Mutating a minibinder against adenylate kinase

The target was adenylate kinase from Burkholderiales: MAFVRGQHICKAQVHHRQQSGNESDEMGKVVYLTGAPATGKSTLCQRVAQLVPDLRVLSYSTLLRDYIERKHGLQFAEDGIRKQSALVVTRGDVAEVDEWLINEVEASRPTRDVIIDSHPVTKEEYGFRVTPFSVNNLKRLDADTFICLYASPQVLADRIRTNPAGRPLPTEFELAMHVQTQVSLATQYGLLLEKSCYLLDSAVDMDVLAAAVLTTAKLQRAP

The starting design was a 64-residue, three-helix minibinder: SYEDFSEEEKREIREEIAGLLRAGYPDAAREYEEIVENNPNDMSAKEAIEKGLKLLDKYAKMDD

Predicted structure:
Amino acid sequence: MAFVRGQHICKAQVHHRQQSGNESDEMGKVVYLTGAPATGKSTLCQRVAQLVPDLRVLSYSTLLRDYIERKHGLQFAEDGIRKQSALVVTRGDVAEVDEWLINEVEASRPTRDVIIDSHPVTKEEYGFRVTPFSVNNLKRLDADTFICLYASPQVLADRIRTNPAGRPLPTEFELAMHVQTQVSLATQYGLLLEKSCYLLDSAVDMDVLAAAVLTTAKLQRAP
Amino acid sequence: SYEDFSEEEKREIREEIAGLLRAGYPDAAREYEEIVENNPNDMSAKEAIEKGLKLLDKYAKMDD
Repeated sequence: MAFVRGQHICKAQVHHRQQSGNESDEMGKVVYLTGAPATGKSTLCQRVAQLVPDLRVLSYSTLLRDYIERKHGLQFAEDGIRKQSALVVTRGDVAEVDEWLINEVEASRPTRDVIIDSHPVTKEEYGFRVTPFSVNNLKRLDADTFICLYASPQVLADRIRTNPAGRPLPTEFELAMHVQTQVSLATQYGLLLEKSCYLLDSAVDMDVLAAAVLTTAKLQRAP
Repeated sequence: SYEDFSEEEKREIREEIAGLLRAGYPDAAREYEEIVENNPNDMSAKEAIEKGLKLLDKYAKMDD
């Protein structure tokens, strides 16, 4: 009775010394950041990226640009690559962009912190559209921290007036509704993943706001 | 040398870009579709992509 297949587990109790581990044995933090228009999400992400070494910033606009440029390049190949590209070309939609986001996060987090700049609530002619992750994809994303920026309707209206760029001014109710819907979604994501969701006032100095992100998301700033 | 896309391929590219814009930037999609309707016969595939990316940048900045 010397067969010992069940005894191969003893190595789990052998610990290597400190020098056998490398400096990158911690996974990077994944931060999901959202907020209504004019809360300064992208500007905040850029400021945080200046403070945190090797931070990967993933935004819907960046992912969409990369998706379009990759698909465009695949369509220009003439040889077997062109024919093969035609076979693998898929229709773009939100599910494809979400899948690409998840893949980019999985590729990045072993070595870098990641911040996701997302806006899943859009204003349409009929009202608001909420485009959430599926529960499965939210779990696959596995964000460590959820952050939602807010501001009063007055602050948002003032920011829009100062930089109108052809954008119509929403009503006070629409501004409040947009903020509250983003807050509600971010809070529900935190509930579903058993993670904290932090609601941060964007009507503060940018360096104060960036510091709050570093603190709540446990991001380490450069020396 | 540059390879020309068929009219069907160009239409598919424009529809794909509009759909992707609409997912996150519905106003960009509307403006893109208006541009395409006003230039039905003279837009190359490259132009369709470049205009879509330009609108993406515009509306992403506005939403900040």

The site included a helical stretch of the target from Y60 to F76, a segment around R91, the region from H119 to R129, and loops around G40 and R167. It offered hydrophobic side chains among many charged ones. All structures and outcomes here were computed predictions, untested by experiment. Each mutant was compared with the parent sequence, meaning the best design up to that point. Mutations always refer to the binder.

The first mutant was L56N+D64E. L56, in helix 3, had packed against target S61, L64 and R65, while the terminal D64 hydrogen-bonded to target G40 through T43. As a result of the pair, predicted affinity was lost. N56 bonded to the backbone of target S61 but left R65, and E64 merely touched target S42. Reduced hydrophobic packing or the missing tail bonds could have been responsible.

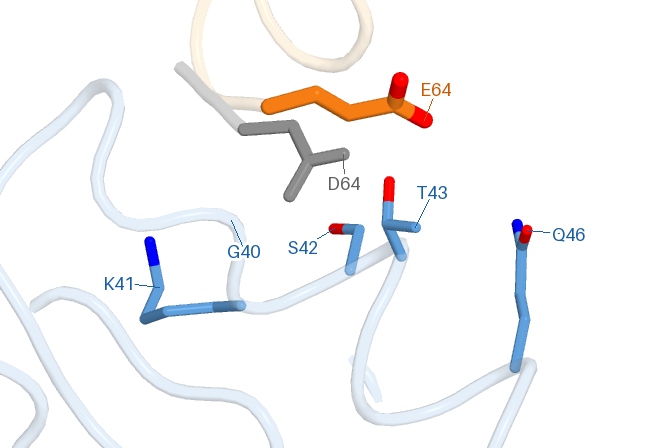
D64E beside target G40 to T43, with the old side chain gray, the new one orange and target residues blue. Here and below, any dashes link polar atoms that lie close in one sampled model; some don't hold up in repeat predictions, and the text doesn't count them.

In L20H+M62L, L20 of helix 1 had lain against target L64, Y67, I68, G92 and D93 and made a backbone hydrogen bond to Y60; M62 had touched target A165 and R167. For this mutant, predicted affinity stayed about level. H20 retained only target L64, Y67 and G92, and L62 kept both partners, suggesting some tolerance at each position. The parent was kept.

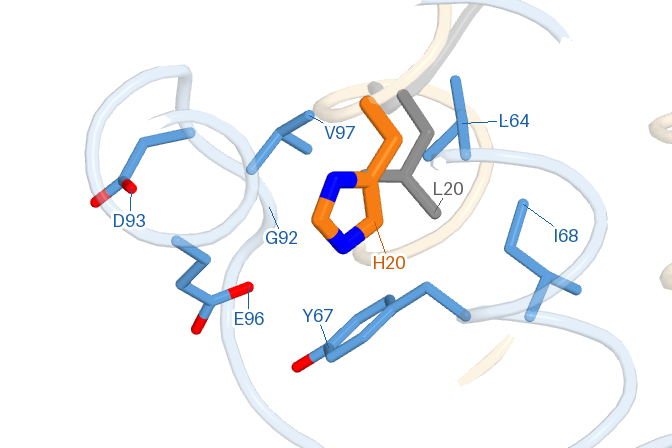
L20H among target L64, Y67, I68 and G92.

Next came E3S+G19A. E3, in the opening loop, had grazed target F76, and G19 in helix 1 had no lasting contact. With these mutations, affinity was expected to stay put. Neither new residue engaged the target, so there was apparently little at stake, and the parent remained.

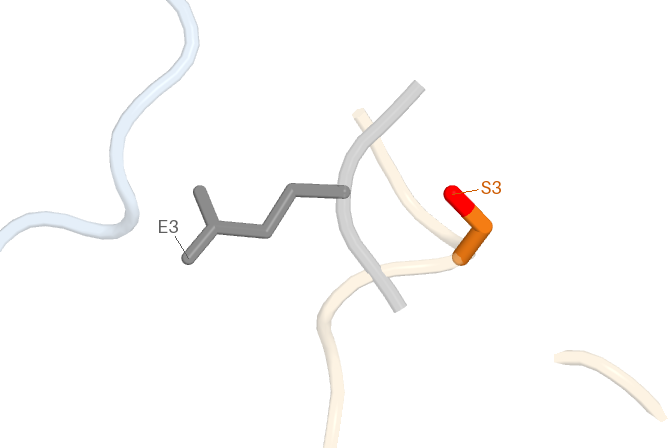
E3S, with the old binder overlaid on the new pose and no target residue close enough to draw.

E9F+D57Q changed E9 in helix 1, which had barely reached target R82, and D57 in helix 3, which had formed a salt bridge with target R65. When both were made, the binder was predicted to bind worse. F9 packed on target L87 and V89, but Q57 held no steady contact. The new packing may not have repaid the lost salt bridge, though neither mutation was tried alone.

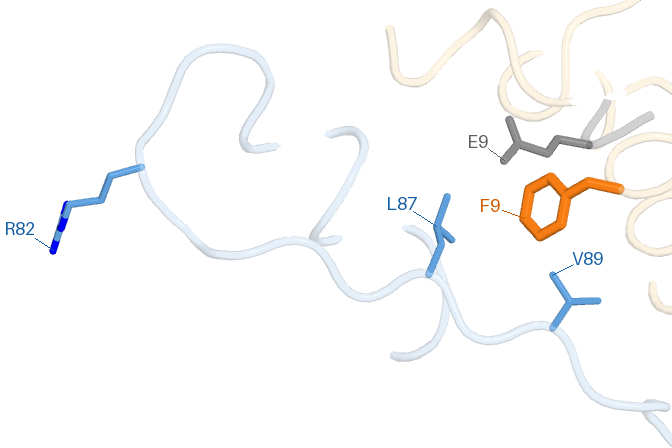
E9F near target R82, L87 and V89.

I49V shortened a helix 3 residue that had rested on target H72. The mutant bound about equally well in the model. V49 touched target H72 and F76, so a smaller branched hydrophobe seemed sufficient. The parent kept its isoleucine.

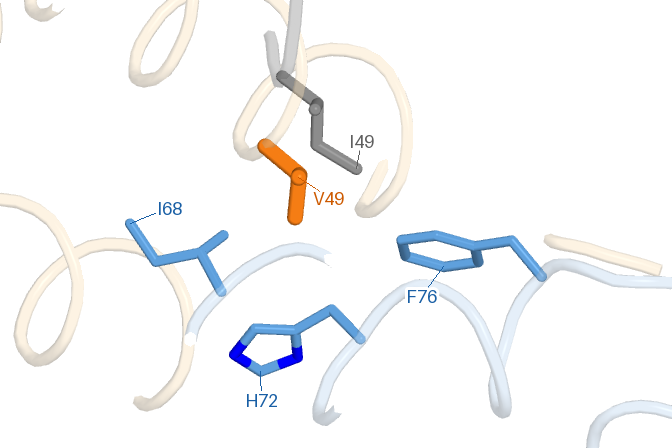
I49V near target I68, H72 and F76.

A60S added a hydroxyl where helix 3 had just brushed target S61. The modelled interaction kept roughly the parent's strength. S60 remained equally marginal, its hydroxyl apparently finding no target partner, and was not adopted.

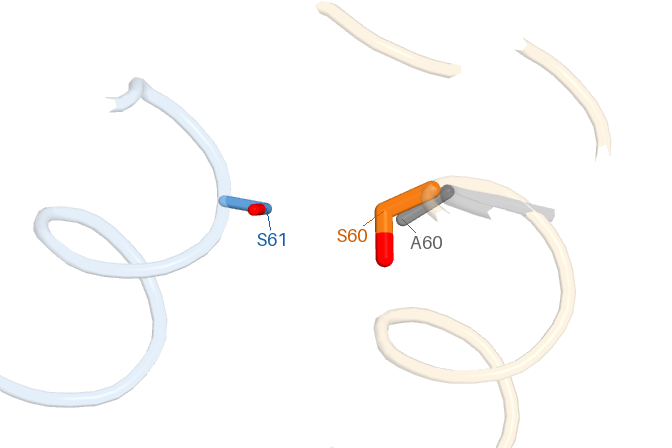
A60S beside target S61.

Y2W+R22W introduced two tryptophans. Y2 had packed on target F76, and R22 in helix 1 had made a backbone hydrogen bond to target R129. As a result of these mutations, computed affinity dropped. Both contacts survived, and W22 added packing on target E124, so the contacts offered no clear explanation.

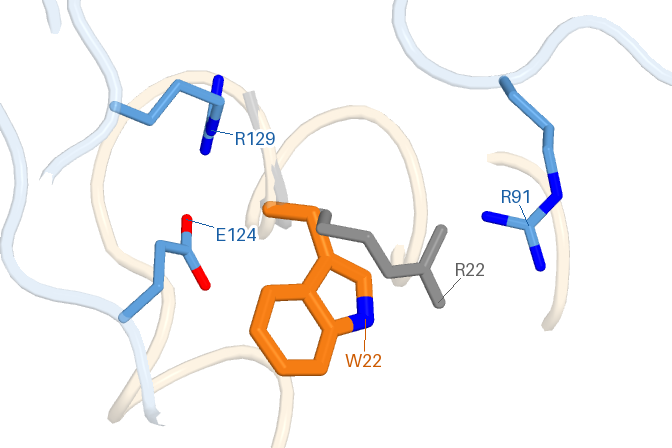
R22W near target R91, E124 and R129.

D63P altered the end of helix 3, where D63 had shared a backbone hydrogen bond with target A38. For this mutant, predicted affinity fell. P63 lay against target N163 and A165 and made a backbone bond to R167, while binder D64 took over target A38. Proline restricts the backbone and lacks an amide hydrogen, which may have forced a less favorable arrangement of the tail.

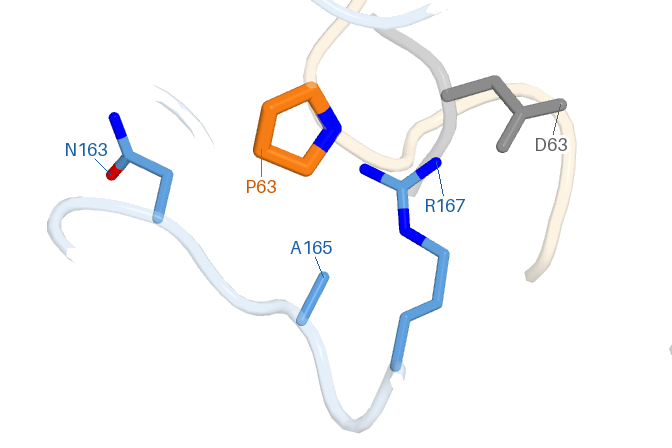
D63P near target N163, A165 and R167, with the old binder overlaid on the new pose.

E12A+G24Y changed two positions in helix 1. E12 had no steady contact, and G24 offered only a backbone hydrogen bond to target H119. With this pair, affinity was expected to increase, and the mutant became the parent sequence. Y24 kept that bond, packed against target Y60, V97 and T131, and hydrogen-bonded to target D98. Binder Y25 also gained contacts, while A12 made no lasting ones. Tyrosine plausibly filled empty space with its ring while placing its hydroxyl by an acid, although its effect was not isolated.

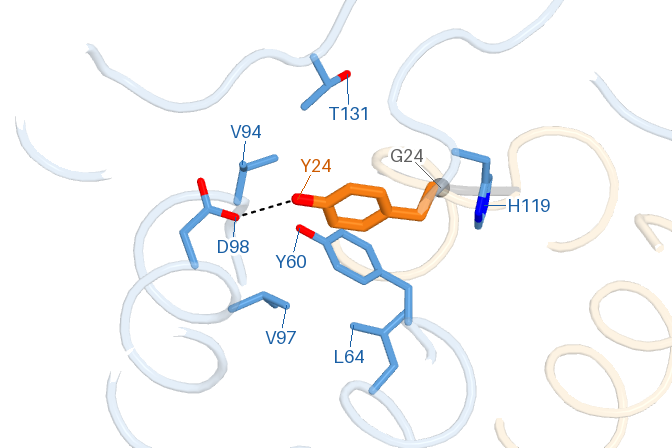
G24Y among target Y60, V97, D98, H119 and T131.

K54E+D63N lay in helix 3. K54 had no steady target partner, and D63 had the backbone bond to target A38. When both were made, the binder was predicted to bind better, and both were carried forward. N63 made a backbone bond to target K41 and packed on H119, while E54 stayed out of contact. Binder D64 lost its bonds to target T43, which therefore seemed dispensable. A neutral, unconstrained residue at 63 may have seated the tail better, but E54 could have contributed indirectly.

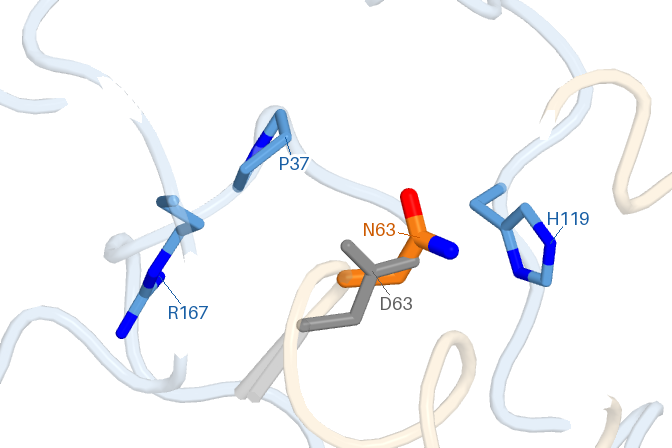
D63N near target P37, H119 and R167.

In E15D+P26S, E15 had only skimmed target R91, while P26 in helix 2 had packed on target T122 and E124. The mutant bound worse in the model. D15 stayed peripheral, and S26 exchanged packing for hydrogen bonds to target E124 and R129. Binder Y24 also lost target V97. Proline's rigidity may have helped position the neighboring tyrosines, though D15, a poorer helix former, could share the blame.

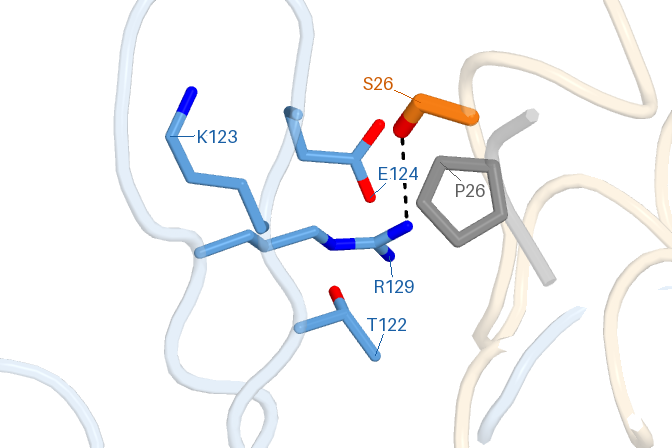
P26S near target T122, E124 and R129.

Y2W was then tried alone, in a parent whose Y2 touched target G80. The modelled interaction kept about the same strength, and the parent stood. W2 packed on target I81 instead. This tolerance pointed toward R22W as the earlier liability, although the background had since changed.

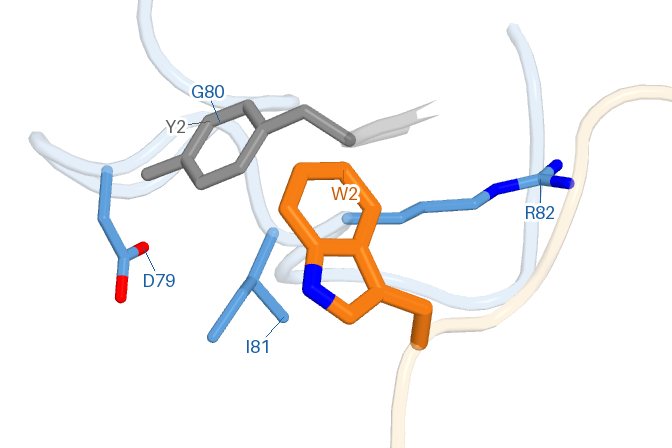
Y2W near target D79 to R82, with the old binder overlaid on the new pose.

E9D+E16K changed two acids in helix 1. E9 by now formed a salt bridge with target R82 and touched L87. E16 paired with target K71, hydrogen-bonded to H72 and T90, and packed on V89, but lay near the like-charged target E96. As a result of the pair, predicted affinity was lost. The pose shifted: D9 touched target A77, while K16 paired with target E96 and packed on F76 and D79. One new salt bridge apparently could not replace two old ones and their surrounding bonds.

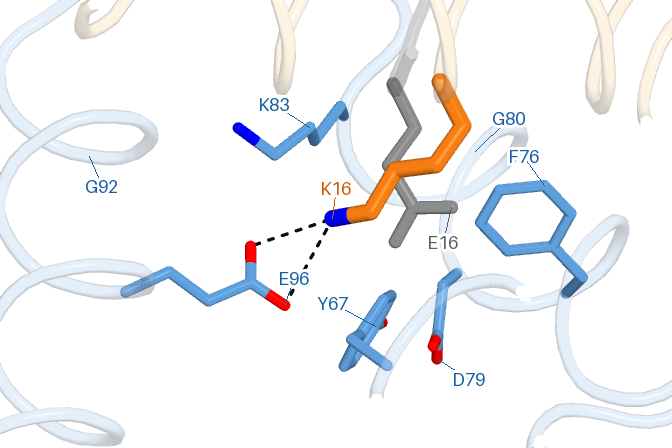
E16K near target F76, D79 and E96.

E16D shortened that same acid, the partner of target K71, H72, V89 and T90. For this mutant, predicted affinity rose, and it became the parent sequence. D16 kept the first three partners and bonded to the backbone of target G92 in place of T90, still close to E96. Binder I13 gained target H72, and binder E33 paired with target R91. The shorter side chain perhaps let the helix settle more favorably while preserving the charge pair.

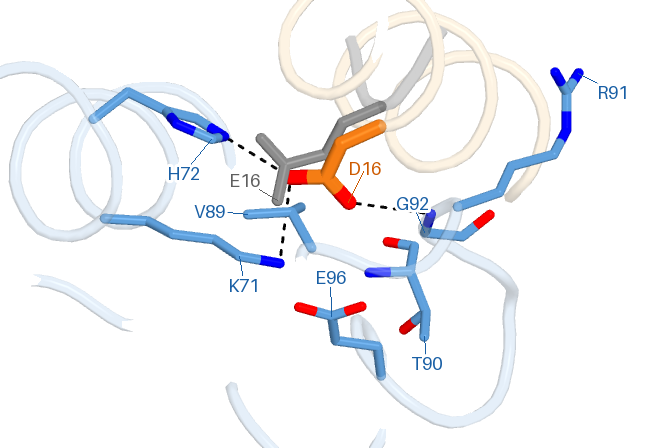
E16D among target K71, H72, V89, T90 and G92.

In A12V+Y25K, A12 had grazed target V89, while Y25, in the loop after helix 1, had packed on target Y60, S61, L64 and H119 and bonded to the S61 backbone. With these mutations, affinity was expected to decrease. V12 barely reached target L87, and K25 turned toward target T122, K123 and E124, forming a salt bridge with the last. Loss of the aromatic packing was the likelier cause.

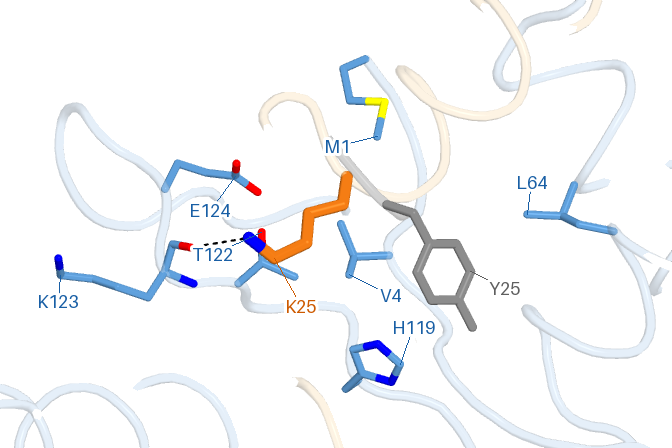
Y25K near target L64, H119, T122 and E124.

The best design carried E12A+E16D+G24Y+K54E+D63N and was predicted to bind far better than the starting design, with a confidently modelled interface: SYEDFSEEEKRAIREDIAGLLRAYYPDAAREYEEIVENNPNDMSAKEAIEKGLELLDKYAKMND

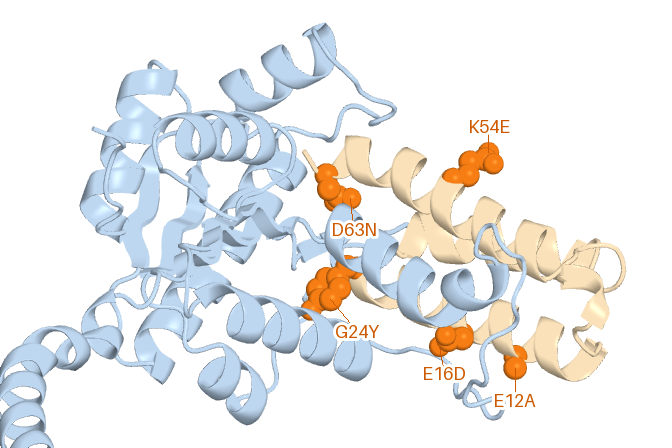
The final complex, with the target pale blue, the binder pale orange and side chains differing from the start as orange spheres.

For this target, the predictions favored tyrosines at binder positions 24 and 25, packing around target Y60 and H119, with Y24 also reaching D98. They favored a short acid at 16 facing target K71 and H72, and asparagine at 63. The best design also kept P26, acids at 9 and 57 for target R82 and R65, and hydrophobic side chains at 20, 49, 53 and 56 along the target's helical stretch, though most of these were never mutated alone. Positions 2, 3, 19, 49, 60 and 62, and even 20, tolerated the substitutions tried.

The predictions argued against proline at 63 and, less directly, lysine at 16 or 25, tryptophan at 22, and polar replacements at 26 or 56. New contacts tended not to help when they came at the expense of established packing or charge pairs.